# Designing a minibinder for a DUF3467 domain-containing protein

The target is a DUF3467 domain-containing protein from Eisenbacteria bacterium.

Target sequence: MSLLGRDAGGEGTPQGPPPGAPGPAPHQVKVELGEKEAEGIYSNLVLLTHSPSEFLFDFARILPGVPKAKVYARIIMTPQNAKGLLGVLQKNLEAYEKKHGKVPAHGDFPPHRDIGFK

Starting binder: GPPPLTFQEIINRVVEAWNRASTPEEKQAALDRLAEEIARRLAPGQRVEVLVRDEGGGPPYRLVAEKPQ

Predicted complex (target, then binder):
Amino acid sequence: MSLLGRDAGGEGTPQGPPPGAPGPAPHQVKVELGEKEAEGIYSNLVLLTHSPSEFLFDFARILPGVPKAKVYARIIMTPQNAKGLLGVLQKNLEAYEKKHGKVPAHGDFPPHRDIGFK
Amino acid sequence: GPPPLTFQEIINRVVEAWNRASTPEEKQAALDRLAEEIARRLAPGQRVEVLVRDEGGGPPYRLVAEKPQ
């Protein structure tokens, strides 16, 4: 004899994860930096590729004598955001060079080292 | 033919070529040869660029591999 009936108290519980969970906070989002992320990641290798919808950046570090390099961070952004990053980076490099001198680019390698930020 | 390389496989090959080469000239030459091999193993229309610098500094090295549509 069914004591509770399958329907007696069951309608109060959603069947899966509650779909009513609110989305992210309102369209204003505070940016916080966690303690682990504040340590930062040094990267001397970046792999860049894209698809029609995304730009992908895989950041890794090659160490002398280490046979493999792990990807420590994968950043994915829209092509629009990647284009914005390029512009901001370019402006910042121009300002840097006015104060600190030219940064050699790939392909115009004088035998001159530039260790700008460690 | 063989499936396209994954990004991790590309990075592993860069590290292998890097570790086998001794001088900056040898490292860049190894990456240039590797780029040709990787390009044949990309998906049609795919382009991959890798920028790498020795941890001790010096000029960066660049690999560019692209497979036509």
């Amino acid at each position: 004899m069914s004591l509770l009936g399958r329907d007696a108290g069951g309608e109060g519980t959603p069947q899966g994860p509650p779909p009513g969970a609110p989305g992210p906070a309102p369209h204003q989002v505070k940016v916080e930096l966690g303690e682990k992320e504040a340590e930062g990641i040094y990267s001397n290798l970046v792999l860049l590729t894209h698809s029609p919808s995304e730009f992908l950046f895989d950041f890794a570090r090659i160490l002398p004598g280490v046979p493999k390099a792990k990807v420590y961070a994968r950043i994915i952004m829209t092509p629009q955001n990647a284009k914005g990053l390029l512009g901001v980076l370019q402006k910042n490099l121009e300002a840097y060079e006015k104060k600190h001198g030219k940064v050699p680019a790939h392909g115009d390698f004088p035998p001159h080292r530039d260790i700008g930020f460690k | 033919g063989p499936p396209p390389l994954t990004f991790q496989e590309i990075i592993n090959r860069v590290v292998e070529a890097w570790n086998r080469a001794s001088t900056p000239e040898e490292k860049q030459a190894a990456l240039d040869r590797l780029a040709e091999e990787i390009a044949r193993r990309l998906a049609p229309g795919q382009r991959v660029e890798v920028l790498v610098r020795d941890e001790g500094g010096g000029p960066p090295y660049r690999l560019v591999a692209e497979k036509p549509q």

Every structure and binding effect described here is computed, not measured.

## Step 1: N19D, R47M, E49D

Are the binder mutations N19D, R47M and E49D likely to reinforce the interaction with the target?

Result: No, it is likely left as is, and the starting design remains the baseline. In the binder's first helix, D19 hydrogen-bonds to the backbone of target G65 instead of V66. On the binder's first strand, M47 and D49 keep their backbone bonds to target T49 and L48, which need no particular side chain.

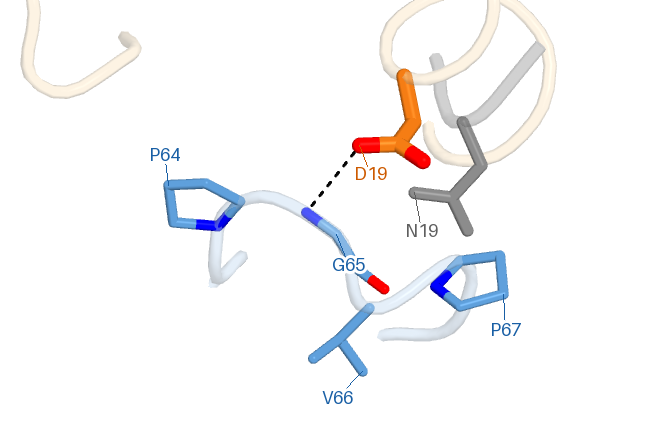
N19D near target G65 and V66, with the old side chain gray, the new one orange and target residues blue. The close-ups each come from a single predicted structure, whose polar contacts are dashed; the text counts only contacts that most of the models share.

## Step 2: E49M

True or false: compared with the baseline, E49M changes predicted binding very little.

Result: False; predicted binding deteriorates sharply. Binder E49 pairs with target L48 through the backbone, yet with methionine here the complex cannot be modelled reliably. That contact does not explain the loss.

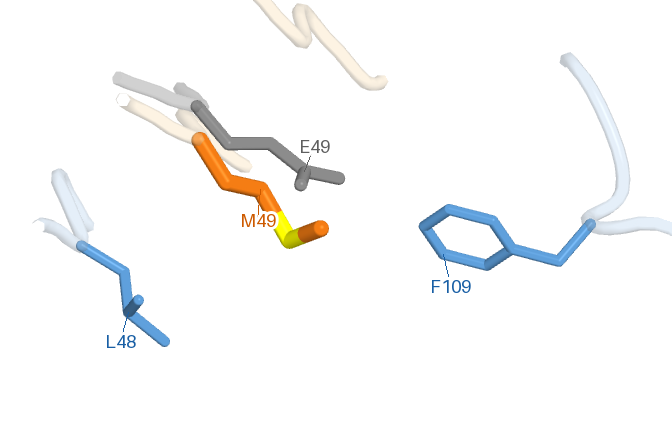
E49M with target L48 and F109.

## Step 3: E49Q

Identify the impact of E49Q on predicted binding strength.

Result: Predicted strength decreases greatly. Glutamine keeps glutamate's shape without its charge, but no dependable binding position emerges. Charge may matter for a side chain this long, although the baseline shows no salt bridge here.

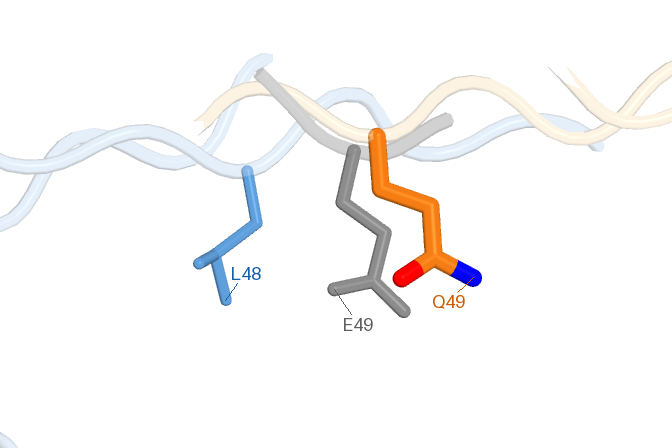
E49Q beside target L48.

## Step 4: Q46M

Is Q46M expected to increase affinity for the target?

Result: No; a decrease is expected. Binder Q46, on the first strand, only grazes target T49. Methionine leaves the binder's placement uncertain, which so faint a contact cannot account for.

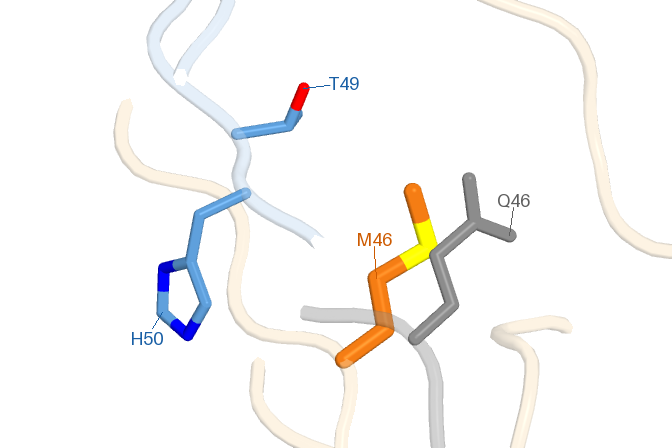
Q46M near target T49 and H50.

## Step 5: F7R

Is the interaction likely to be reinforced by F7R?

Result: Yes, likely reinforced, and this becomes the baseline. In the binder's first helix, F7 rests against target L47, T49 and L56. Arginine gives up L47 but still lies against the others, hydrogen-bonds to T49 and the L56 backbone, and forms a salt bridge with target D58. Its long stem and charged tip seem to suit this partly greasy, partly polar patch, despite the positive target R74 nearby.

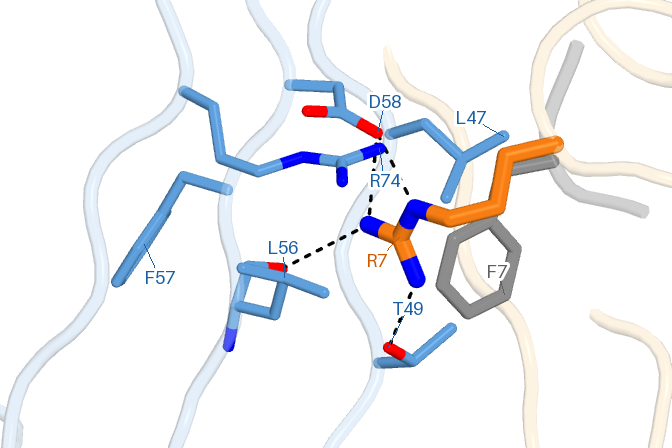
F7R among target L47, T49, L56, D58 and R74.

## Step 6: R7H, Q28S, E55H

True or false: R7H, Q28S and E55H together change predicted binding very little.

Result: False; predicted binding deteriorates, so R7 stays. Binder H7 regains target L47 and hydrogen-bonds to D58 and R74, but the salt bridge is gone. Binder position 28, in the second helix, has no lasting contact either way, while loop residue H55 settles against target Y42. The lost salt bridge is a plausible cause, though no mutation is isolated.

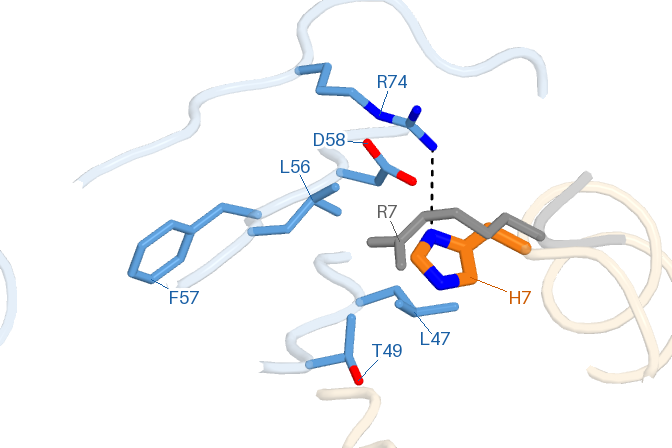
R7H with target L47, T49, L56, D58 and R74.

## Step 7: E49S

Identify the impact of E49S on predicted binding strength.

Result: Predicted strength is essentially unaffected, and the baseline keeps E49. Serine preserves the backbone pairing with target L48, so a negative charge appears dispensable here.

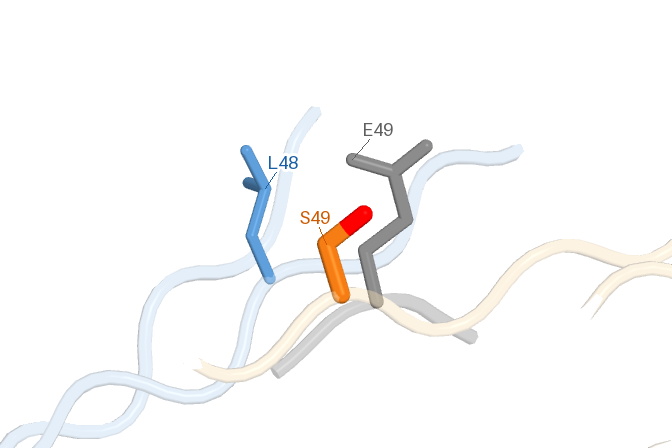
E49S beside target L48.

## Step 8: E49A

Is E49A expected to increase affinity?

Result: No; a decrease is expected, although the backbone bond to target L48 survives. Binder position 49 seems to accept acidic or small polar residues, but the contacts do not show why.

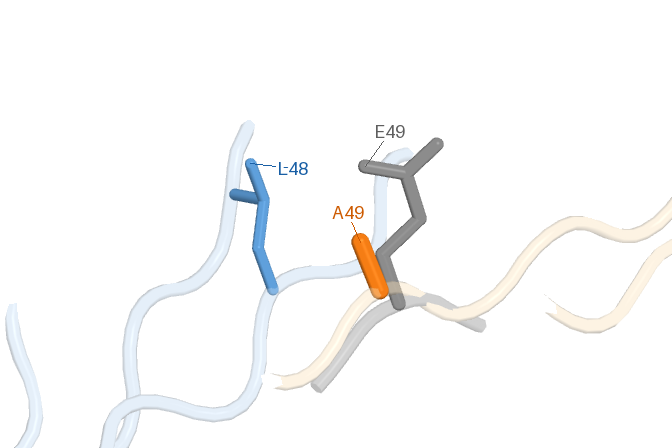
E49A beside target L48.

## Step 9: W18V

Is the interaction likely to be reinforced by W18V?

Result: Yes, likely reinforced, and V18 joins R7 in the baseline. Tryptophan and valine both touch target I62 from the binder's first helix. With valine, binder N12, E55 and P59 gain contacts with target K68, P64 and P104, respectively. Removing bulk may let the binder settle more closely.

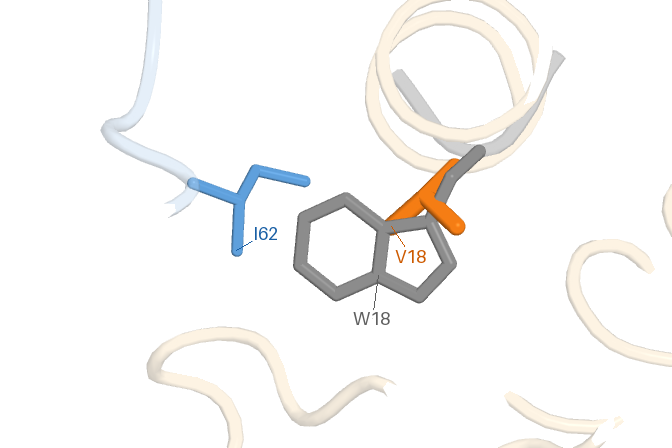
W18V against target I62.

## Step 10: E49S

True or false: on this baseline, E49S changes predicted binding very little.

Result: True, and the mutation is not carried forward. Serine again holds the backbone bond to target L48, so the tolerance persists alongside binder V18.

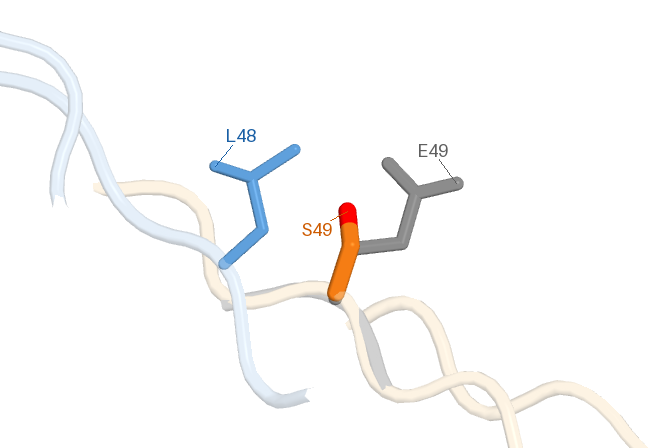
E49S with target L48.

## Step 11: Q28I

Identify the impact of Q28I on predicted binding strength.

Result: Predicted strength is about the same, so Q28 stays. In this baseline, binder Q28 leans on target H106, whereas isoleucine finds no stable partner. Binder P60 also loses its backbone bond to H106, while N19 gains contact with target I62. The H106 contacts appear expendable or offset.

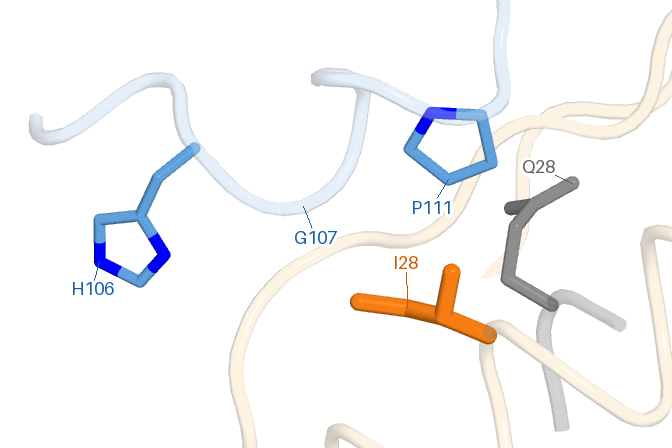
Q28I near target H106, G107 and P111.

## Step 12: I11W, R53F, E55P

Are I11W, R53F and E55P together expected to increase affinity?

Result: No; a large decrease is expected, with no trustworthy model of the complex. In the baseline, binder I11 nestles against target L45 and L47, while loop residues R53 and E55 bond to target N44 and touch P64, respectively. Tryptophan could crowd the hydrophobic patch and proline could distort the loop, but these effects cannot be separated.

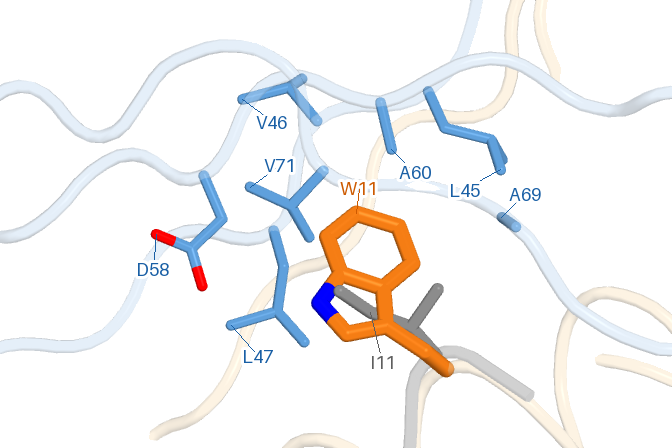
I11W among target L45, L47, A69 and V71.

## Step 13: N19Q, E49S, R53Q

Is the interaction likely to be reinforced by N19Q, E49S and R53Q?

Result: Yes, likely reinforced, and all three enter the baseline. Binder Q53 keeps the backbone pairing with target N44, now also resting against it and hydrogen-bonding to Y42. Binder Q19 loses the bond to target V66, and S49 still pairs with L48. Elsewhere, binder I11 and E16 reach target A69 and P67, while V18 and V52 leave I62.

Since E49S alone is neutral, the new polar contact of Q53 is a reasonable explanation, but its contribution is not isolated.

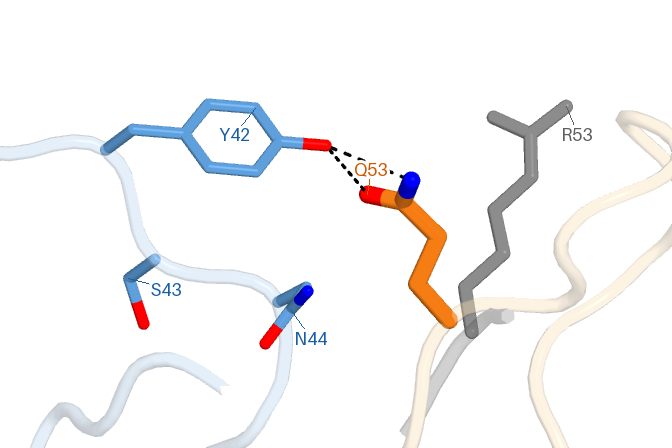
R53Q with target Y42, S43 and N44.

## Step 14: V50W

True or false: V50W changes predicted binding very little.

Result: False; predicted binding deteriorates severely, and the binder's position becomes doubtful. Binder V50 fits against target L45 and L47, between residues that bond to the target's strand. Tryptophan is probably too large to let the strands stay together.

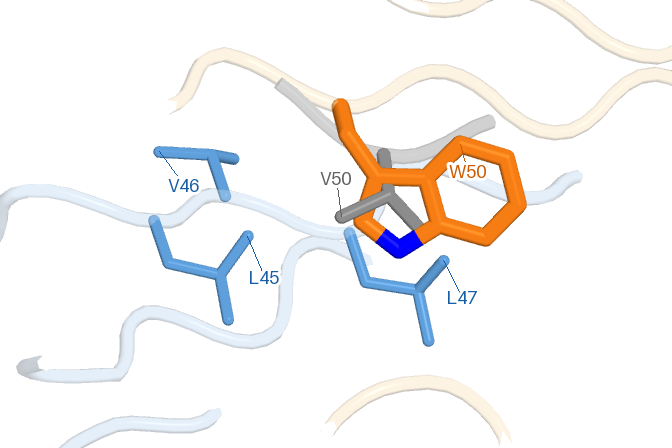
V50W with target L45, V46 and L47.

## Step 15: V14Q, V15W, R62K

Identify the combined impact of V14Q, V15W and R62K on predicted binding strength.

Result: Predicted strength falls steeply, and no convincing bound arrangement is found. In the baseline's first helix, V14 brushes target L45 and V15 sits against target I62, P67 and K68. Binder R62, on the second strand, touches target H106. Added polarity at 14 or bulk at 15 could disrupt the fit, though any of the mutations may be responsible.

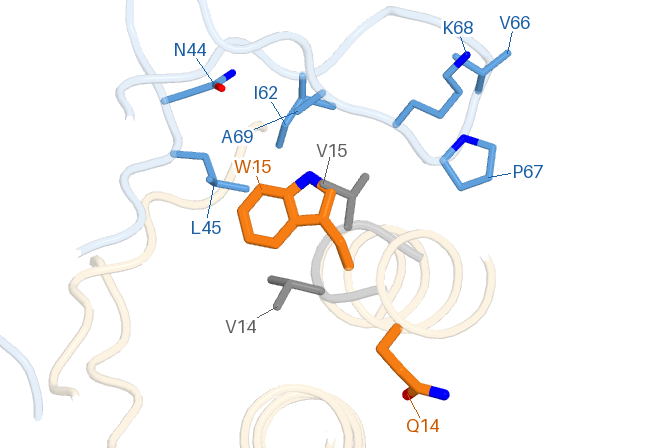
V15W and V14Q, laid onto the earlier design's pose, near target L45, I62, P67 and K68.

## Step 16: I11Y, S49M, L51F

Are I11Y, S49M and L51F together expected to increase affinity?

Result: No; a large decrease is expected, and the docking is unresolved. Binder I11 contacts target L45, L47 and A69 in the baseline, while S49 and L51 pair with target L48 and V46. Aromatic rings may overfill positions 11 and 51, but methionine at 49 is damaging alone in step 2 and could suffice.

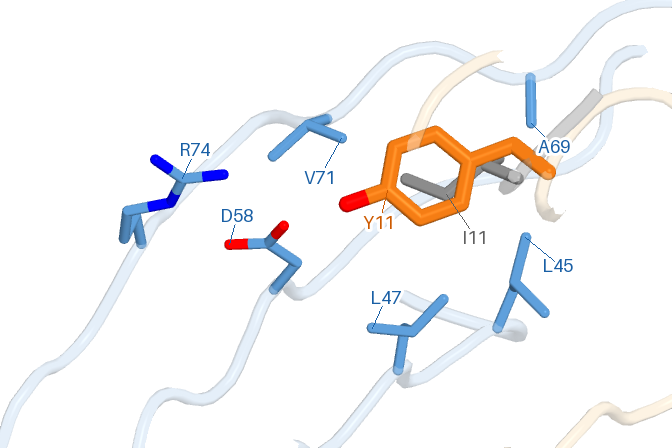
I11Y among target L45, L47, A69 and V71.

## Step 17: R7N

Is the interaction likely to be reinforced by R7N?

Result: No, likely undermined, so R7 is retained. Binder N7 touches target L47 and hydrogen-bonds to D58, but loses the salt bridge and the contacts with T49 and L56. As with histidine, a hydrogen bond to D58 seems a poor substitute for arginine's reach and charge.

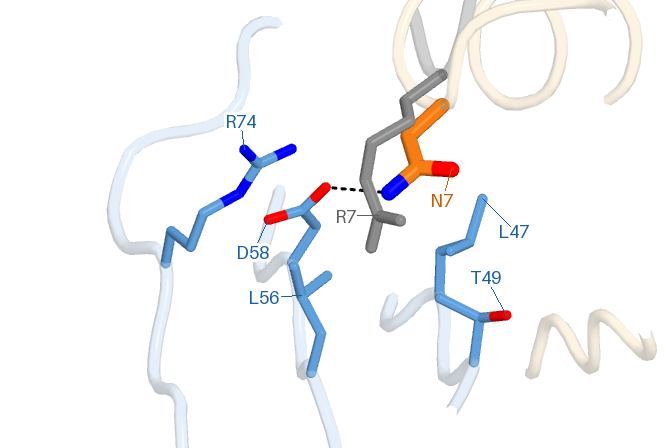
R7N with target L47, T49, L56 and D58.

## What this target wants

The best design comes from step 13 and carries F7R, W18V, N19Q, E49S and R53Q. It is predicted to bind far better than the start, with a confidently modelled interface.

Final binder: GPPPLTRQEIINRVVEAVQRASTPEEKQAALDRLAEEIARRLAPGQRVSVLVQDEGGGPPYRLVAEKPQ

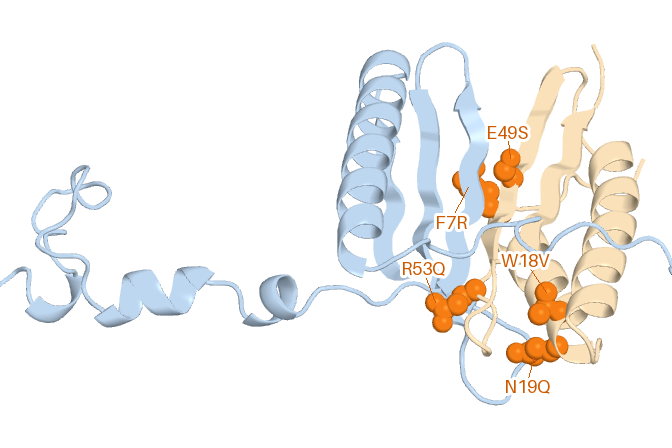
The final complex, with the target pale blue, the binder pale orange and side chains that differ from the start as orange spheres.

The predictions favor a binder strand whose positions 49, 51 and 53 pair with the backbone of target L48, V46 and N44. Aliphatic side chains at binder I10, I11, V48, V50 and V52 cover target L45 and L47, with V15 against target I62 and P67. Binder P59 and R62 add contacts around target H106.

They also favor arginine at binder position 7, facing target D58, and valine over tryptophan at 18. Glutamate or serine suits 49, as does aspartate in combination. Glutamines at 19 and 53 are supported only as part of a group.

The models disfavor tryptophan at binder position 50, methionine at 46, asparagine in place of R7, and methionine, glutamine or alanine at 49. Large aromatics at 11, 15, 51 and 53 also look risky, though they are tested only alongside other mutations.